# Nanobody Substitutions Against a Ferredoxin Subunit

The target is the bacterial phenylpropionate dioxygenase ferredoxin subunit. Every structure and every outcome described here is computed, not measured in a laboratory. Residue numbers run sequentially along each chain as shown.

Target sequence: MTWIRACEIDAVDDGEATVLQRSPEPPVAVFNVGGEFFATDDTCTHDNYSLADGYIDDEVVECPLHMAKFCIRTGKVLSPPATRGLTSYPVKVEDGAVYVDV

Starting nanobody, the first incumbent: QVQLVESGGGLVQAGGSLRLSCGASGTISDLYYTGWYRQASGKQRELVASIRRSGRTRYADSVKGRFTISRDNAKNTVYLQMNSLKPEDTAVYYCKAIDYRSGDQYAYWGQGTQVTVSS

Modelled complex:
């Protein structure tokens, strides 16, 4: 288990997301939904688009290219054209910062 | 366990004002995130306003300039001052708070309070 500091809690507003860049590992999207933070793979499983740049409505993120939808809380696929879910990562908040377990 | 109790709802004429209060009980001593949400009949619940532990606030576009969220840290209470009320503000208003104790995230919701704005 490796907790990585992703962002300050005030850096990501409700209904927004940011990207935790990693190298050489793929990026992780960190979402704020109603004050709760969630983390998933940032790359849409249907296309190579950033989900942090997707359309966020409550606990749903929509990839902008082909409108595949994923549950932010679980990473599960919610609609075609995607058929494979996202990895969901544990998140904790300590000392005003969001950490992701990668 | 944290319980959230809303108060201050009621019937008011368009152009009027109401102040909603959200008090927390239980073991939480301060609120990291508190938000007011509303749900009109037949519609999805939507964010109205939020305030973070830092004091940073956000508002839905539909209420900017009319509603003000504030917090009394000593009382662990969050207020929503609603001015220049319109019929479209009619909804059940819910308080939500997030507790980050022990690193985990715990979301708590109040039971809701009805706000009715007559034309």
């Amino acid at each position: 288990m490796t907790w990585i500091r992703a962002c300050e809690i005030d850096a990501v507003d409700d209904g927004e997301a940011t990207v935790l860049q990693r190298s050489p590992e793929p990026p992780v999207a960190v979402f704020n939904v109603g004050g709760e933070f969630f983390a998933t793979d940032d790359t849409c499983t249907h296309d190579n688009y950033s989900l942090a740049d997707g359309y966020i409505d409550d606990e749903v993120v929509e990839c902008p290219l082909h409108m595949a939808k994923f549950c932010i809380r679980t990473g599960k696929v919610l609609s075609p054209p995607a058929t494979r879910g996202l990895t969901s990562y544990p998140v904790k908040v300590e000392d005003g910062a969001v950490y992701v377990d990668v | 366990q944290v319980q959230l109790v809303e108060s201050g709802g009621g019937l008011v004429q368009a152009g009027g004002s109401l102040r909603l209060s959200c008090g927390a009980s239980g073991t939480i001593s301060d609120l990291y995130y508190t938000g007011w949400y509303r749900q009109a009949s037949g519609k999805q619940r939507e964010l109205v306003a939020s305030i973070r532990r830092s004091g940073r606030t956000r508002y839905a576009d539909s209420v900017k300039g009319r509603f003000t969220i504030s917090r009394d840290n000593a009382k662990n209470t969050v207020y929503l001052q609603m001015n220049s009320l319109k019929p479209e503000d009619t909804a059940v208003y819910y308080c939500k708070a997030i507790d980050y104790r022990s690193g985990d995230q715990y979301a708590y919701w109040g039971q809701g309070t009805q706000v009715t704005v007559s034309s």

## Tyr33→Phe + Gly103→Lys

Tyr33, in the nanobody's CDR1, hydrogen-bonds to target Asp14 and packs on target Gly34 and Gly35. Gly103, in CDR3, pairs backbone to backbone with target Val93. The double substitution is expected to weaken binding severely, so the incumbent stays. The model cannot place this mutant reliably, so there are no new contacts to read. One possible cause is bulk: lysine puts a long side chain where glycine has none. The two substitutions are not separated, however.

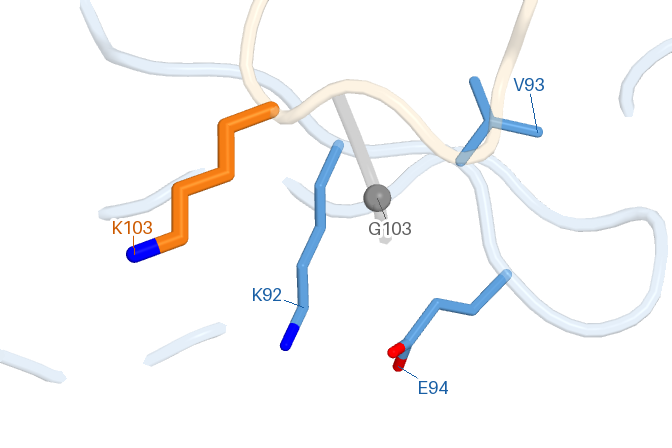
Gly103→Lys laid onto the incumbent's pose, near target Lys92, Val93 and Glu94, with the old side chain gray, the new one orange and the target residues blue. Dashes in these pictures mark polar contacts in a single prediction; the text counts only contacts that most of the models share.

## Ser54→Asn + Ala107→Arg

Ser54, in CDR2, only grazes target Asp10, and Ala107, in CDR3, only grazes target Glu36. Assuming the binder acquires both substitutions, its complex with the target is predicted to be more stable, and this mutant becomes the incumbent. Asn54 now hydrogen-bonds to Asp10. Arg107 packs on Glu36 and forms salt bridges with Glu36 and Glu59, despite sitting close to the like-charged Arg73 of the target. Elsewhere, Tyr33 adds packing on Asp14 and Tyr100 on Phe37, while Tyr37 and Arg56 each lose a hydrogen bond. A positive side chain probably suits this acidic patch, though the pair shares the credit.

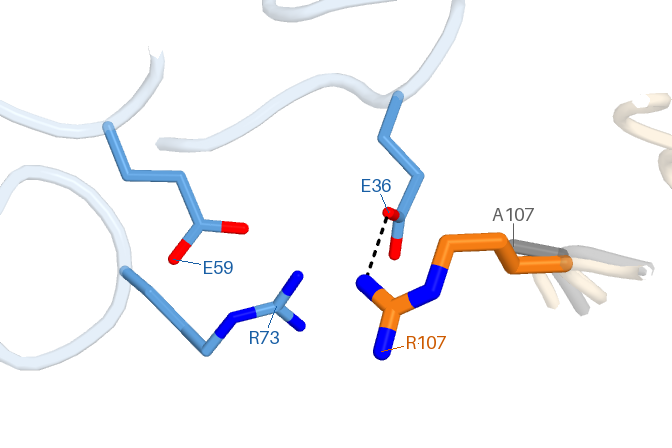
Ala107→Arg beside target Glu36, Glu59 and Arg73.

## Asn54→Lys + Gln105→Trp

Asn54 holds its hydrogen bond to target Asp10. Gln105, in CDR3, packs on target Glu36, Phe37 and Val93, and its side chain hydrogen-bonds to the backbone of Phe37. The interaction made by this mutant is predicted to lose a great deal of strength against the incumbent, which is kept. The modelled pose is too uncertain to show what replaces the old contacts. Tryptophan is much larger than glutamine and may not fit a spot that is already packed, but lysine at 54 could also contribute.

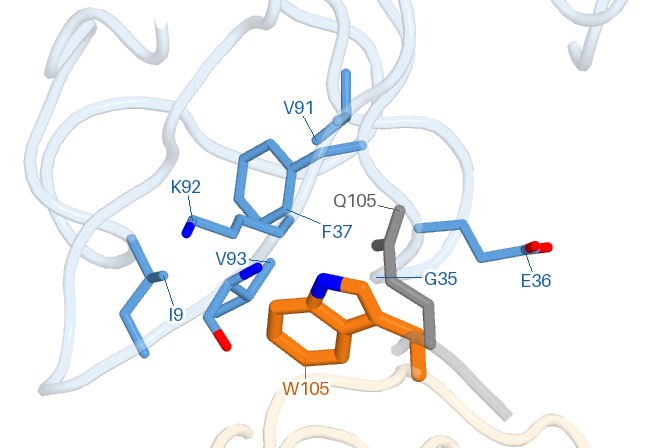
Gln105→Trp laid onto the incumbent's pose, near target Ile9, Gly35, Glu36, Phe37, Val91, Lys92 and Val93.

## Arg52→Tyr + Arg107→Tyr

Arg52, in CDR2, packs on target Asp10, forms salt bridges with Asp10 and Asp13, and hydrogen-bonds through its side chain to the backbone of Ile9. Arg107 engages Glu36 and Glu59. Mutant against incumbent, the predicted entry reads: far worse. The incumbent remains. No trustworthy arrangement of the new tyrosines emerges. Losing the positive charge of Arg107 beside two glutamates is a plausible reason, although the pair does not isolate it.

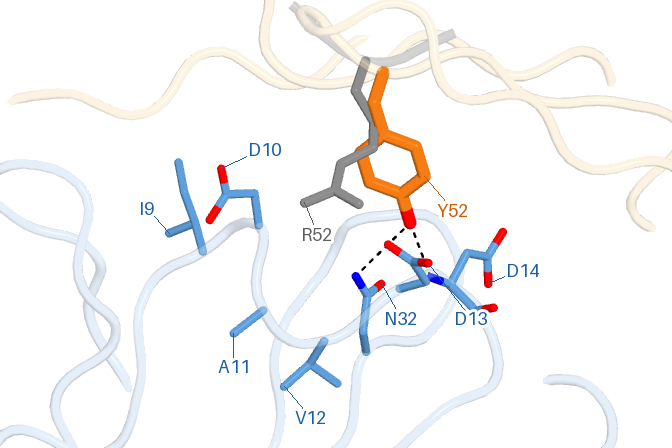
Arg52→Tyr near target Ile9, Asp10, Ala11, Val12, Asp13, Asp14 and Asn32.

## Tyr33→Gln + Lys96→Leu

In the incumbent, Tyr33 hydrogen-bonds to target Asp14 and packs on Asp14, Gly34 and Gly35. Lys96, in CDR3, uses its side chain to hydrogen-bond to the backbone of Gly34. The two substitutions together are expected to weaken binding greatly, and the incumbent is retained. The model gives no dependable placement for either new residue. Leucine's side chain cannot form a hydrogen bond as lysine's does, which may be part of the cost.

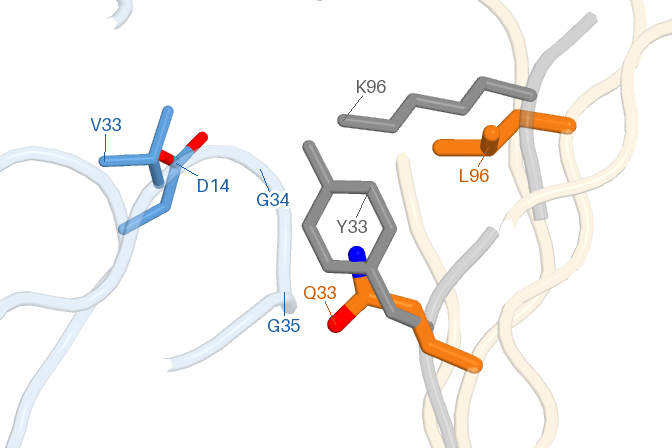
Tyr33→Gln and Lys96→Leu near target Asp14, Val33, Gly34 and Gly35.

## Arg52→Tyr + Arg58→Asp

Arg52 has the contacts with target Ile9, Asp10 and Asp13 described above. Arg58, also in CDR2, reaches the backbone of target Asp14 with a side-chain hydrogen bond. Assuming the binder acquires both substitutions, the complex is predicted to be about as stable as before, so the incumbent is not replaced. Tyr52 packs on Asp13 and hydrogen-bonds to the backbone of Asp14, while Asp58 makes no lasting contact. Lys96 gains a salt bridge with Glu36, but Tyr33 loses packing on Asp14, Gln105 loses packing on Val93, and Arg107 loses its salt bridge with Glu59. Gains and losses may roughly cancel.

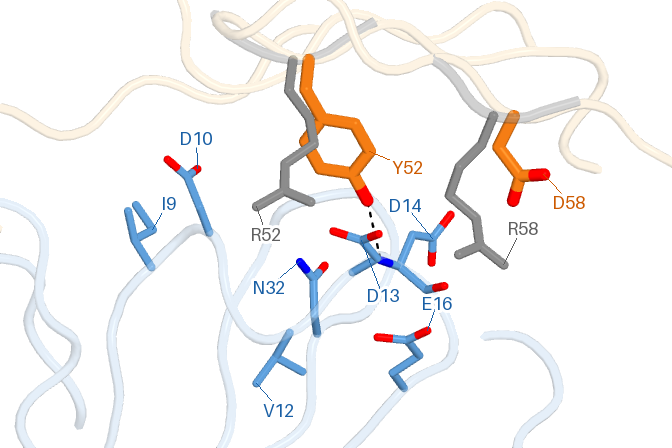
Arg52→Tyr and Arg58→Asp near target Ile9, Asp10, Val12, Asp13, Asp14, Glu16 and Asn32.

## Tyr33→Asn

This single substitution tests Tyr33 alone, with its hydrogen bond to target Asp14 and its packing on Asp14, Gly34 and Gly35. The interaction made by the Asn33 mutant is predicted to lose much of its strength against the incumbent, which stays in place. Asn33 packs only on Gly35. Neighbors suffer too: Tyr32 no longer packs on Ile9, and Arg52 and Asn54 both lose their links to Asp10. Asparagine is smaller than tyrosine and probably covers too little of this surface.

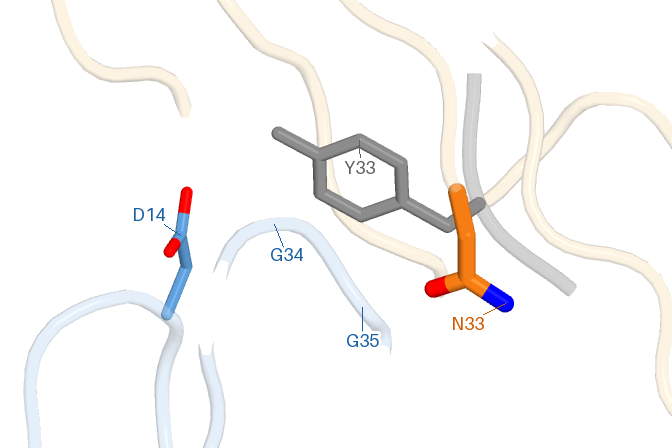
Tyr33→Asn near target Asp14, Gly34 and Gly35.

## Arg56→Ala

Arg56, in CDR2, forms a salt bridge with target Asp13. Mutant against incumbent, the predicted entry reads: equivalent. The incumbent is kept. Ala56 has no steady contact with the target, and Arg52 loses its hydrogen bond to the backbone of Ile9. The salt bridge at 56 may be partly redundant, since Arg52 still pairs with Asp13.

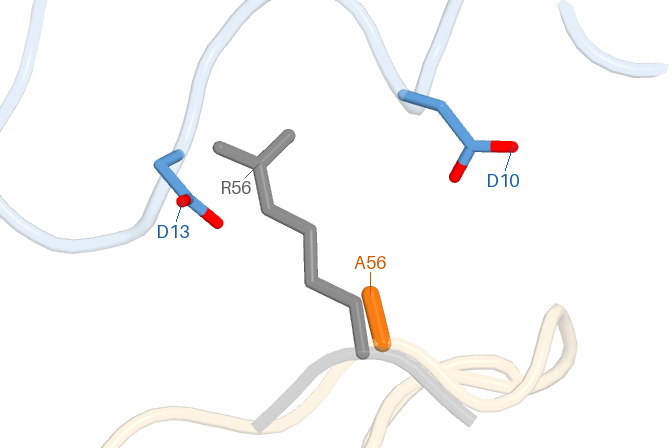
Arg56→Ala near target Asp10 and Asp13.

## Arg58→Lys + Arg107→Gly

Arg58 hydrogen-bonds to the backbone of target Asp14, and Arg107 packs on Glu36 and forms salt bridges with Glu36 and Glu59. Together, the substitutions are expected to weaken binding, and the incumbent holds. Lys58 keeps the hydrogen bond to the backbone of Asp14, whereas Gly107 touches nothing steadily. The likelier source of the loss is therefore position 107, where glycine has no side chain to pair with the glutamates.

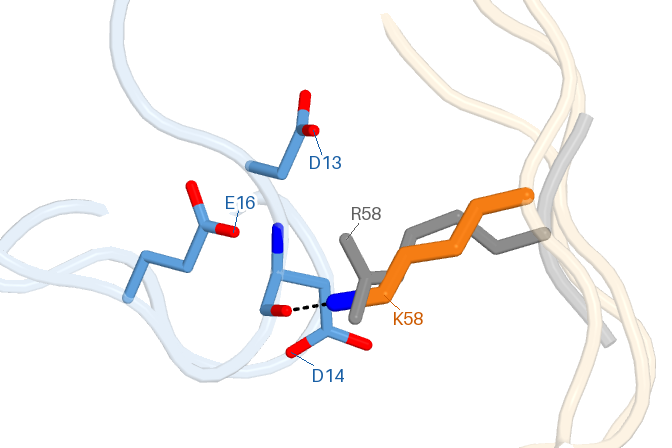
Arg58→Lys near target Asp13, Asp14 and Glu16.

## Arg52→Tyr + Gln105→Phe

Arg52 again gives up its contacts with target Ile9, Asp10 and Asp13, and Gln105 its packing on Glu36, Phe37 and Val93 and its hydrogen bond to the Phe37 backbone. Assuming the binder acquires both, the complex is predicted to be far less stable, and the incumbent stands. Tyr52 packs on Asp13 and Asp14 and hydrogen-bonds to Asn32 and to the backbone of Asp14. Phe105 packs on Ile9, Phe37 and Val93. Arg53 and Lys96 gain salt bridges with Asp10 and Glu36, but Asn54 and Tyr100 lose hydrogen bonds. Because Arg52→Tyr is tolerated alongside Arg58→Asp, suspicion falls on Phe105, whose side chain cannot replace glutamine's hydrogen bond.

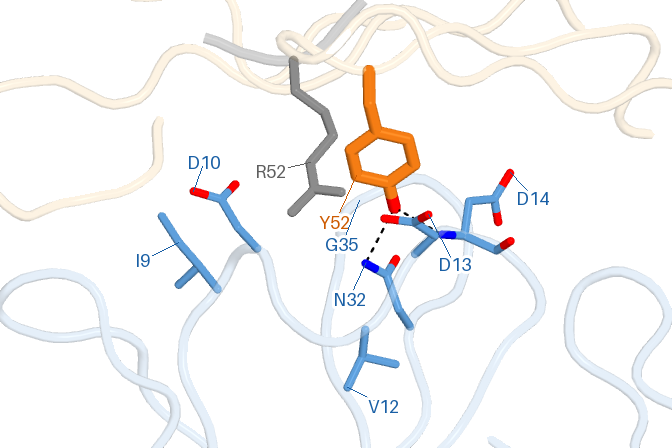
Arg52→Tyr near target Ile9, Asp10, Val12, Asp13, Asp14, Asn32 and Gly35.

## Arg56→Asn + Gly103→Val

Arg56 supplies a salt bridge to target Asp13, and Gly103 a backbone-to-backbone hydrogen bond with Val93. The interaction made by this mutant is predicted to lose strength heavily against the incumbent, which is retained. Asn56 only skims Asp13. Val103 lies near Lys92 and Val93 but without the hydrogen bond. Since Arg56→Ala alone is predicted to be neutral, the added bulk at 103 is the likelier problem.

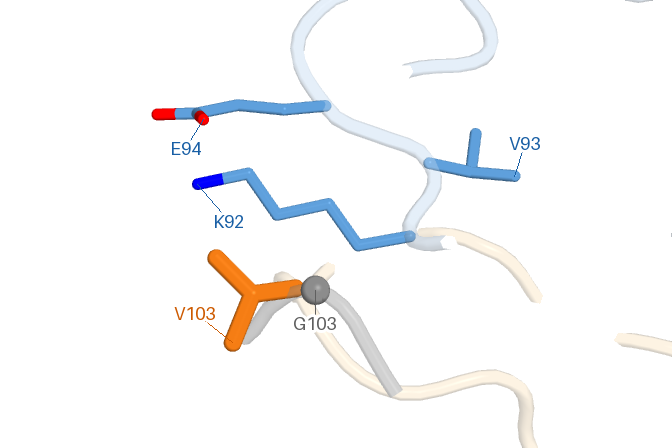
Gly103→Val near target Lys92, Val93 and Glu94.

## Tyr33→His + Asn54→His

Tyr33 contacts target Asp14, Gly34 and Gly35, and Asn54 hydrogen-bonds to Asp10. Mutant against incumbent, the predicted entry reads: far worse. The incumbent stays. The modelled interface is too unsure to assign contacts to either histidine. At 33, histidine's smaller ring may not cover what tyrosine covers, but the pair leaves the blame shared.

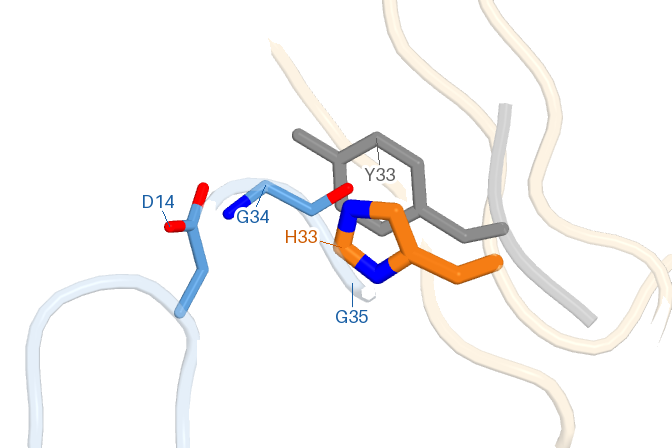
Tyr33→His near target Asp14, Gly34 and Gly35.

## Tyr33→Gln + Arg52→Gln

Here Tyr33, with its contacts to target Asp14, Gly34 and Gly35, and Arg52, with its contacts to Ile9, Asp10 and Asp13, both become glutamine. The substitutions are expected to leave binding much as it is, and the incumbent is not replaced. Gln33 hydrogen-bonds to Asp14 and to the backbone of Gly34 and packs on Gly34 and Gly35. Gln52 packs on Asp13 and hydrogen-bonds to the backbone of Asp14. Lys96 loses its hydrogen bond to Gly34, and Arg107 loses its packing on Glu36 and its salt bridge with Glu59. The polar glutamines may make up for these losses.

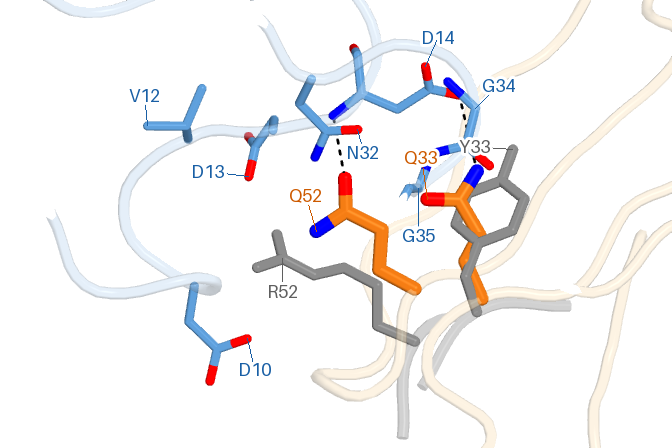
Tyr33→Gln and Arg52→Gln near target Asp10, Val12, Asp13, Asp14, Asn32, Gly34 and Gly35.

## Tyr33→Leu + Asn54→Tyr

Tyr33 and Asn54 hydrogen-bond to target Asp14 and Asp10 respectively, and Tyr33 also packs on Asp14, Gly34 and Gly35. Assuming the binder acquires both substitutions, the complex is predicted to be far less stable, so the incumbent continues. Its contacts cannot be read with any confidence. Leucine's side chain cannot hydrogen-bond to Asp14, which may explain part of the loss.

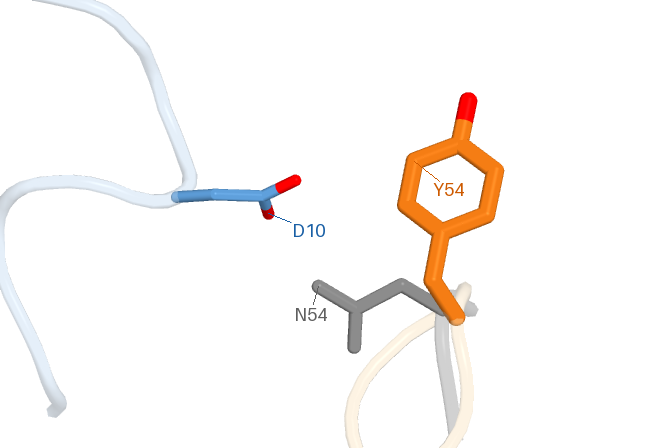
Asn54→Tyr laid onto the incumbent's pose, near target Asp10.

## Ile98→Val + Asp104→Glu

Ile98, in CDR3, packs on target Gly35 and Glu36. Asp104, in the same loop, has no steady contact with the target. The interaction made by this mutant is predicted to gain strength over the incumbent, and both substitutions are carried forward. Val98 keeps the same packing, and Glu104 still touches nothing steadily. Lys96 gains a salt bridge with Glu36, which fits the improvement, but the contacts do not show which substitution is responsible.

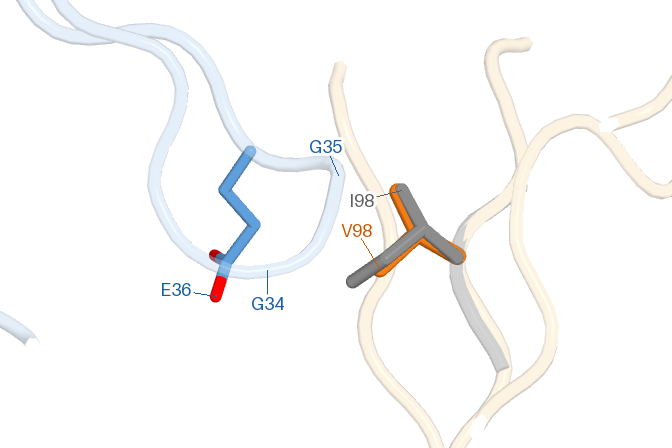
Ile98→Val near target Gly34, Gly35 and Glu36.

## Tyr32→Leu

Tyr32, in CDR1, packs on target Ile9 and Gly35, and its side chain hydrogen-bonds to the backbone of Ile9. Mutant against incumbent, the predicted entry reads: worse. The incumbent remains. Leu32 merely brushes Ile9. Leucine lacks both the aromatic ring and the hydroxyl group, so it probably cannot replace either kind of contact.

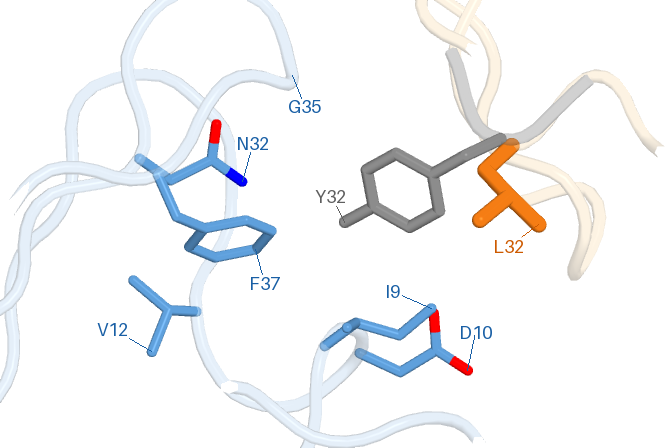
Tyr32→Leu near target Ile9, Asp10, Val12, Asn32, Gly35 and Phe37.

## Asp99→Glu

Asp99, in CDR3, makes no steady contact with the target. This substitution is expected to improve binding, and it is carried forward into a new incumbent. Glu99 makes no steady contact either. Charge is unchanged and the side chain is only slightly longer, so the contacts leave the gain unexplained.

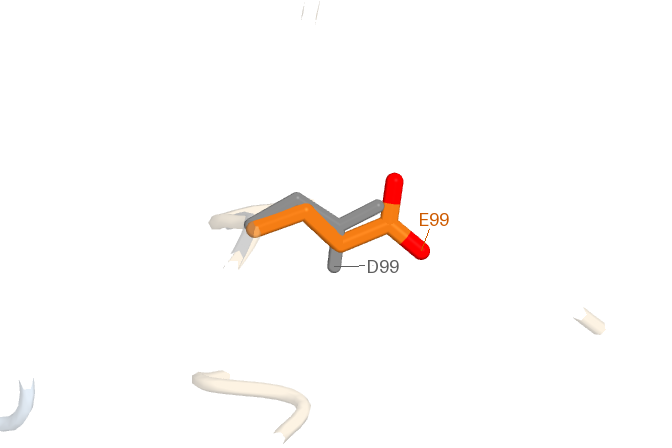
Asp99→Glu, with no target residue close enough to be drawn.

## Tyr33→Ala + Arg58→Glu

Tyr33 keeps its familiar contacts with target Asp14, Gly34 and Gly35. Arg58 now packs on Asp14, forms a salt bridge with it, and hydrogen-bonds to its backbone. Assuming the binder acquires both substitutions, the complex is predicted to be less stable, and the incumbent is kept. Ala33 only grazes the two glycines, and Glu58 sits close to Asp13 and Asp14. Tyr32 gains a hydrogen bond to Asp10, but Asn54 and Lys96 each lose one and Arg56 loses packing on Asp13. Repulsion between Glu58 and the aspartates is a likely contributor, though not an isolated one.

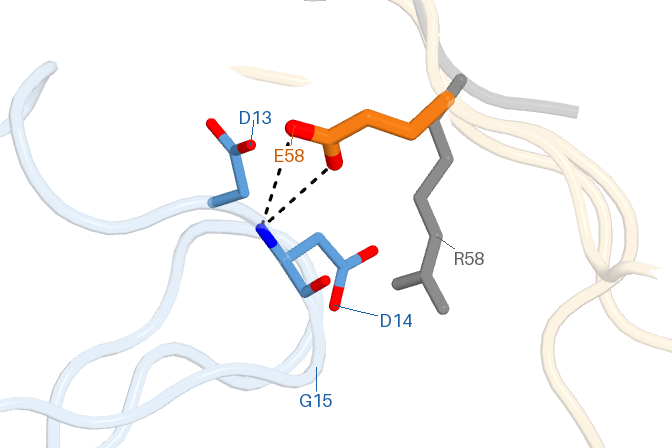
Arg58→Glu near target Asp13, Asp14 and Gly15.

## The best design

The overall best is the incumbent completed by Asp99→Glu. It also carries Ser54→Asn, Ala107→Arg, Ile98→Val and Asp104→Glu. It is predicted to bind far better than the starting nanobody, through an interface modelled with moderate confidence.

Final nanobody: QVQLVESGGGLVQAGGSLRLSCGASGTISDLYYTGWYRQASGKQRELVASIRRNGRTRYADSVKGRFTISRDNAKNTVYLQMNSLKPEDTAVYYCKAVEYRSGEQYRYWGQGTQVTVSS

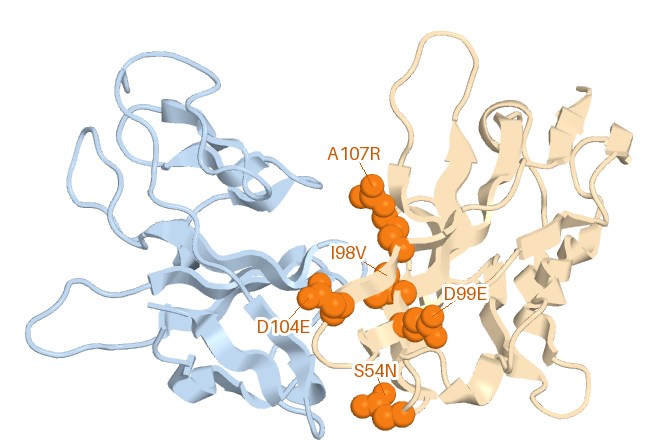
The whole final complex, with the target pale blue, the binder pale orange, and the side chains that differ from the start shown as orange spheres.

## What this target wants from a binder

The predictions favor tyrosines in CDR1. At 33, a side chain should reach Asp14 and cover Gly34 and Gly35. Asparagine alone is predicted to fail badly there, while glutamine is tolerated in one pairing and not in another. At 32, tyrosine is preferred to leucine.

The target's Asp10, Asp13 and Asp14 favor positive or polar side chains from CDR2, but no single arginine appears indispensable. Position 52 accepts tyrosine or glutamine in some pairings, and 56 accepts alanine. At 58, lysine keeps the key hydrogen bond, and glutamate looks risky beside the aspartates, although aspartate is tolerated in one pairing. Asparagine at 54 suits Asp10; lysine, histidine and tyrosine there appear only in mutants predicted to be far worse, always with a second substitution.

In CDR3, arginine at 107 suits Glu36 and Glu59, and both mutants that remove it are predicted to be worse. Lysine at 96 offers Glu36 a further partner. The predictions also favor keeping glutamine at 105 rather than a large aromatic, and glycine at 103 rather than anything bulkier, though neither position is tested alone. Valine at 98 preserves its packing. Finally, the gain from glutamate at 99 is a reminder that a residue without target contacts can still matter in the predictions, for reasons the contacts do not reveal.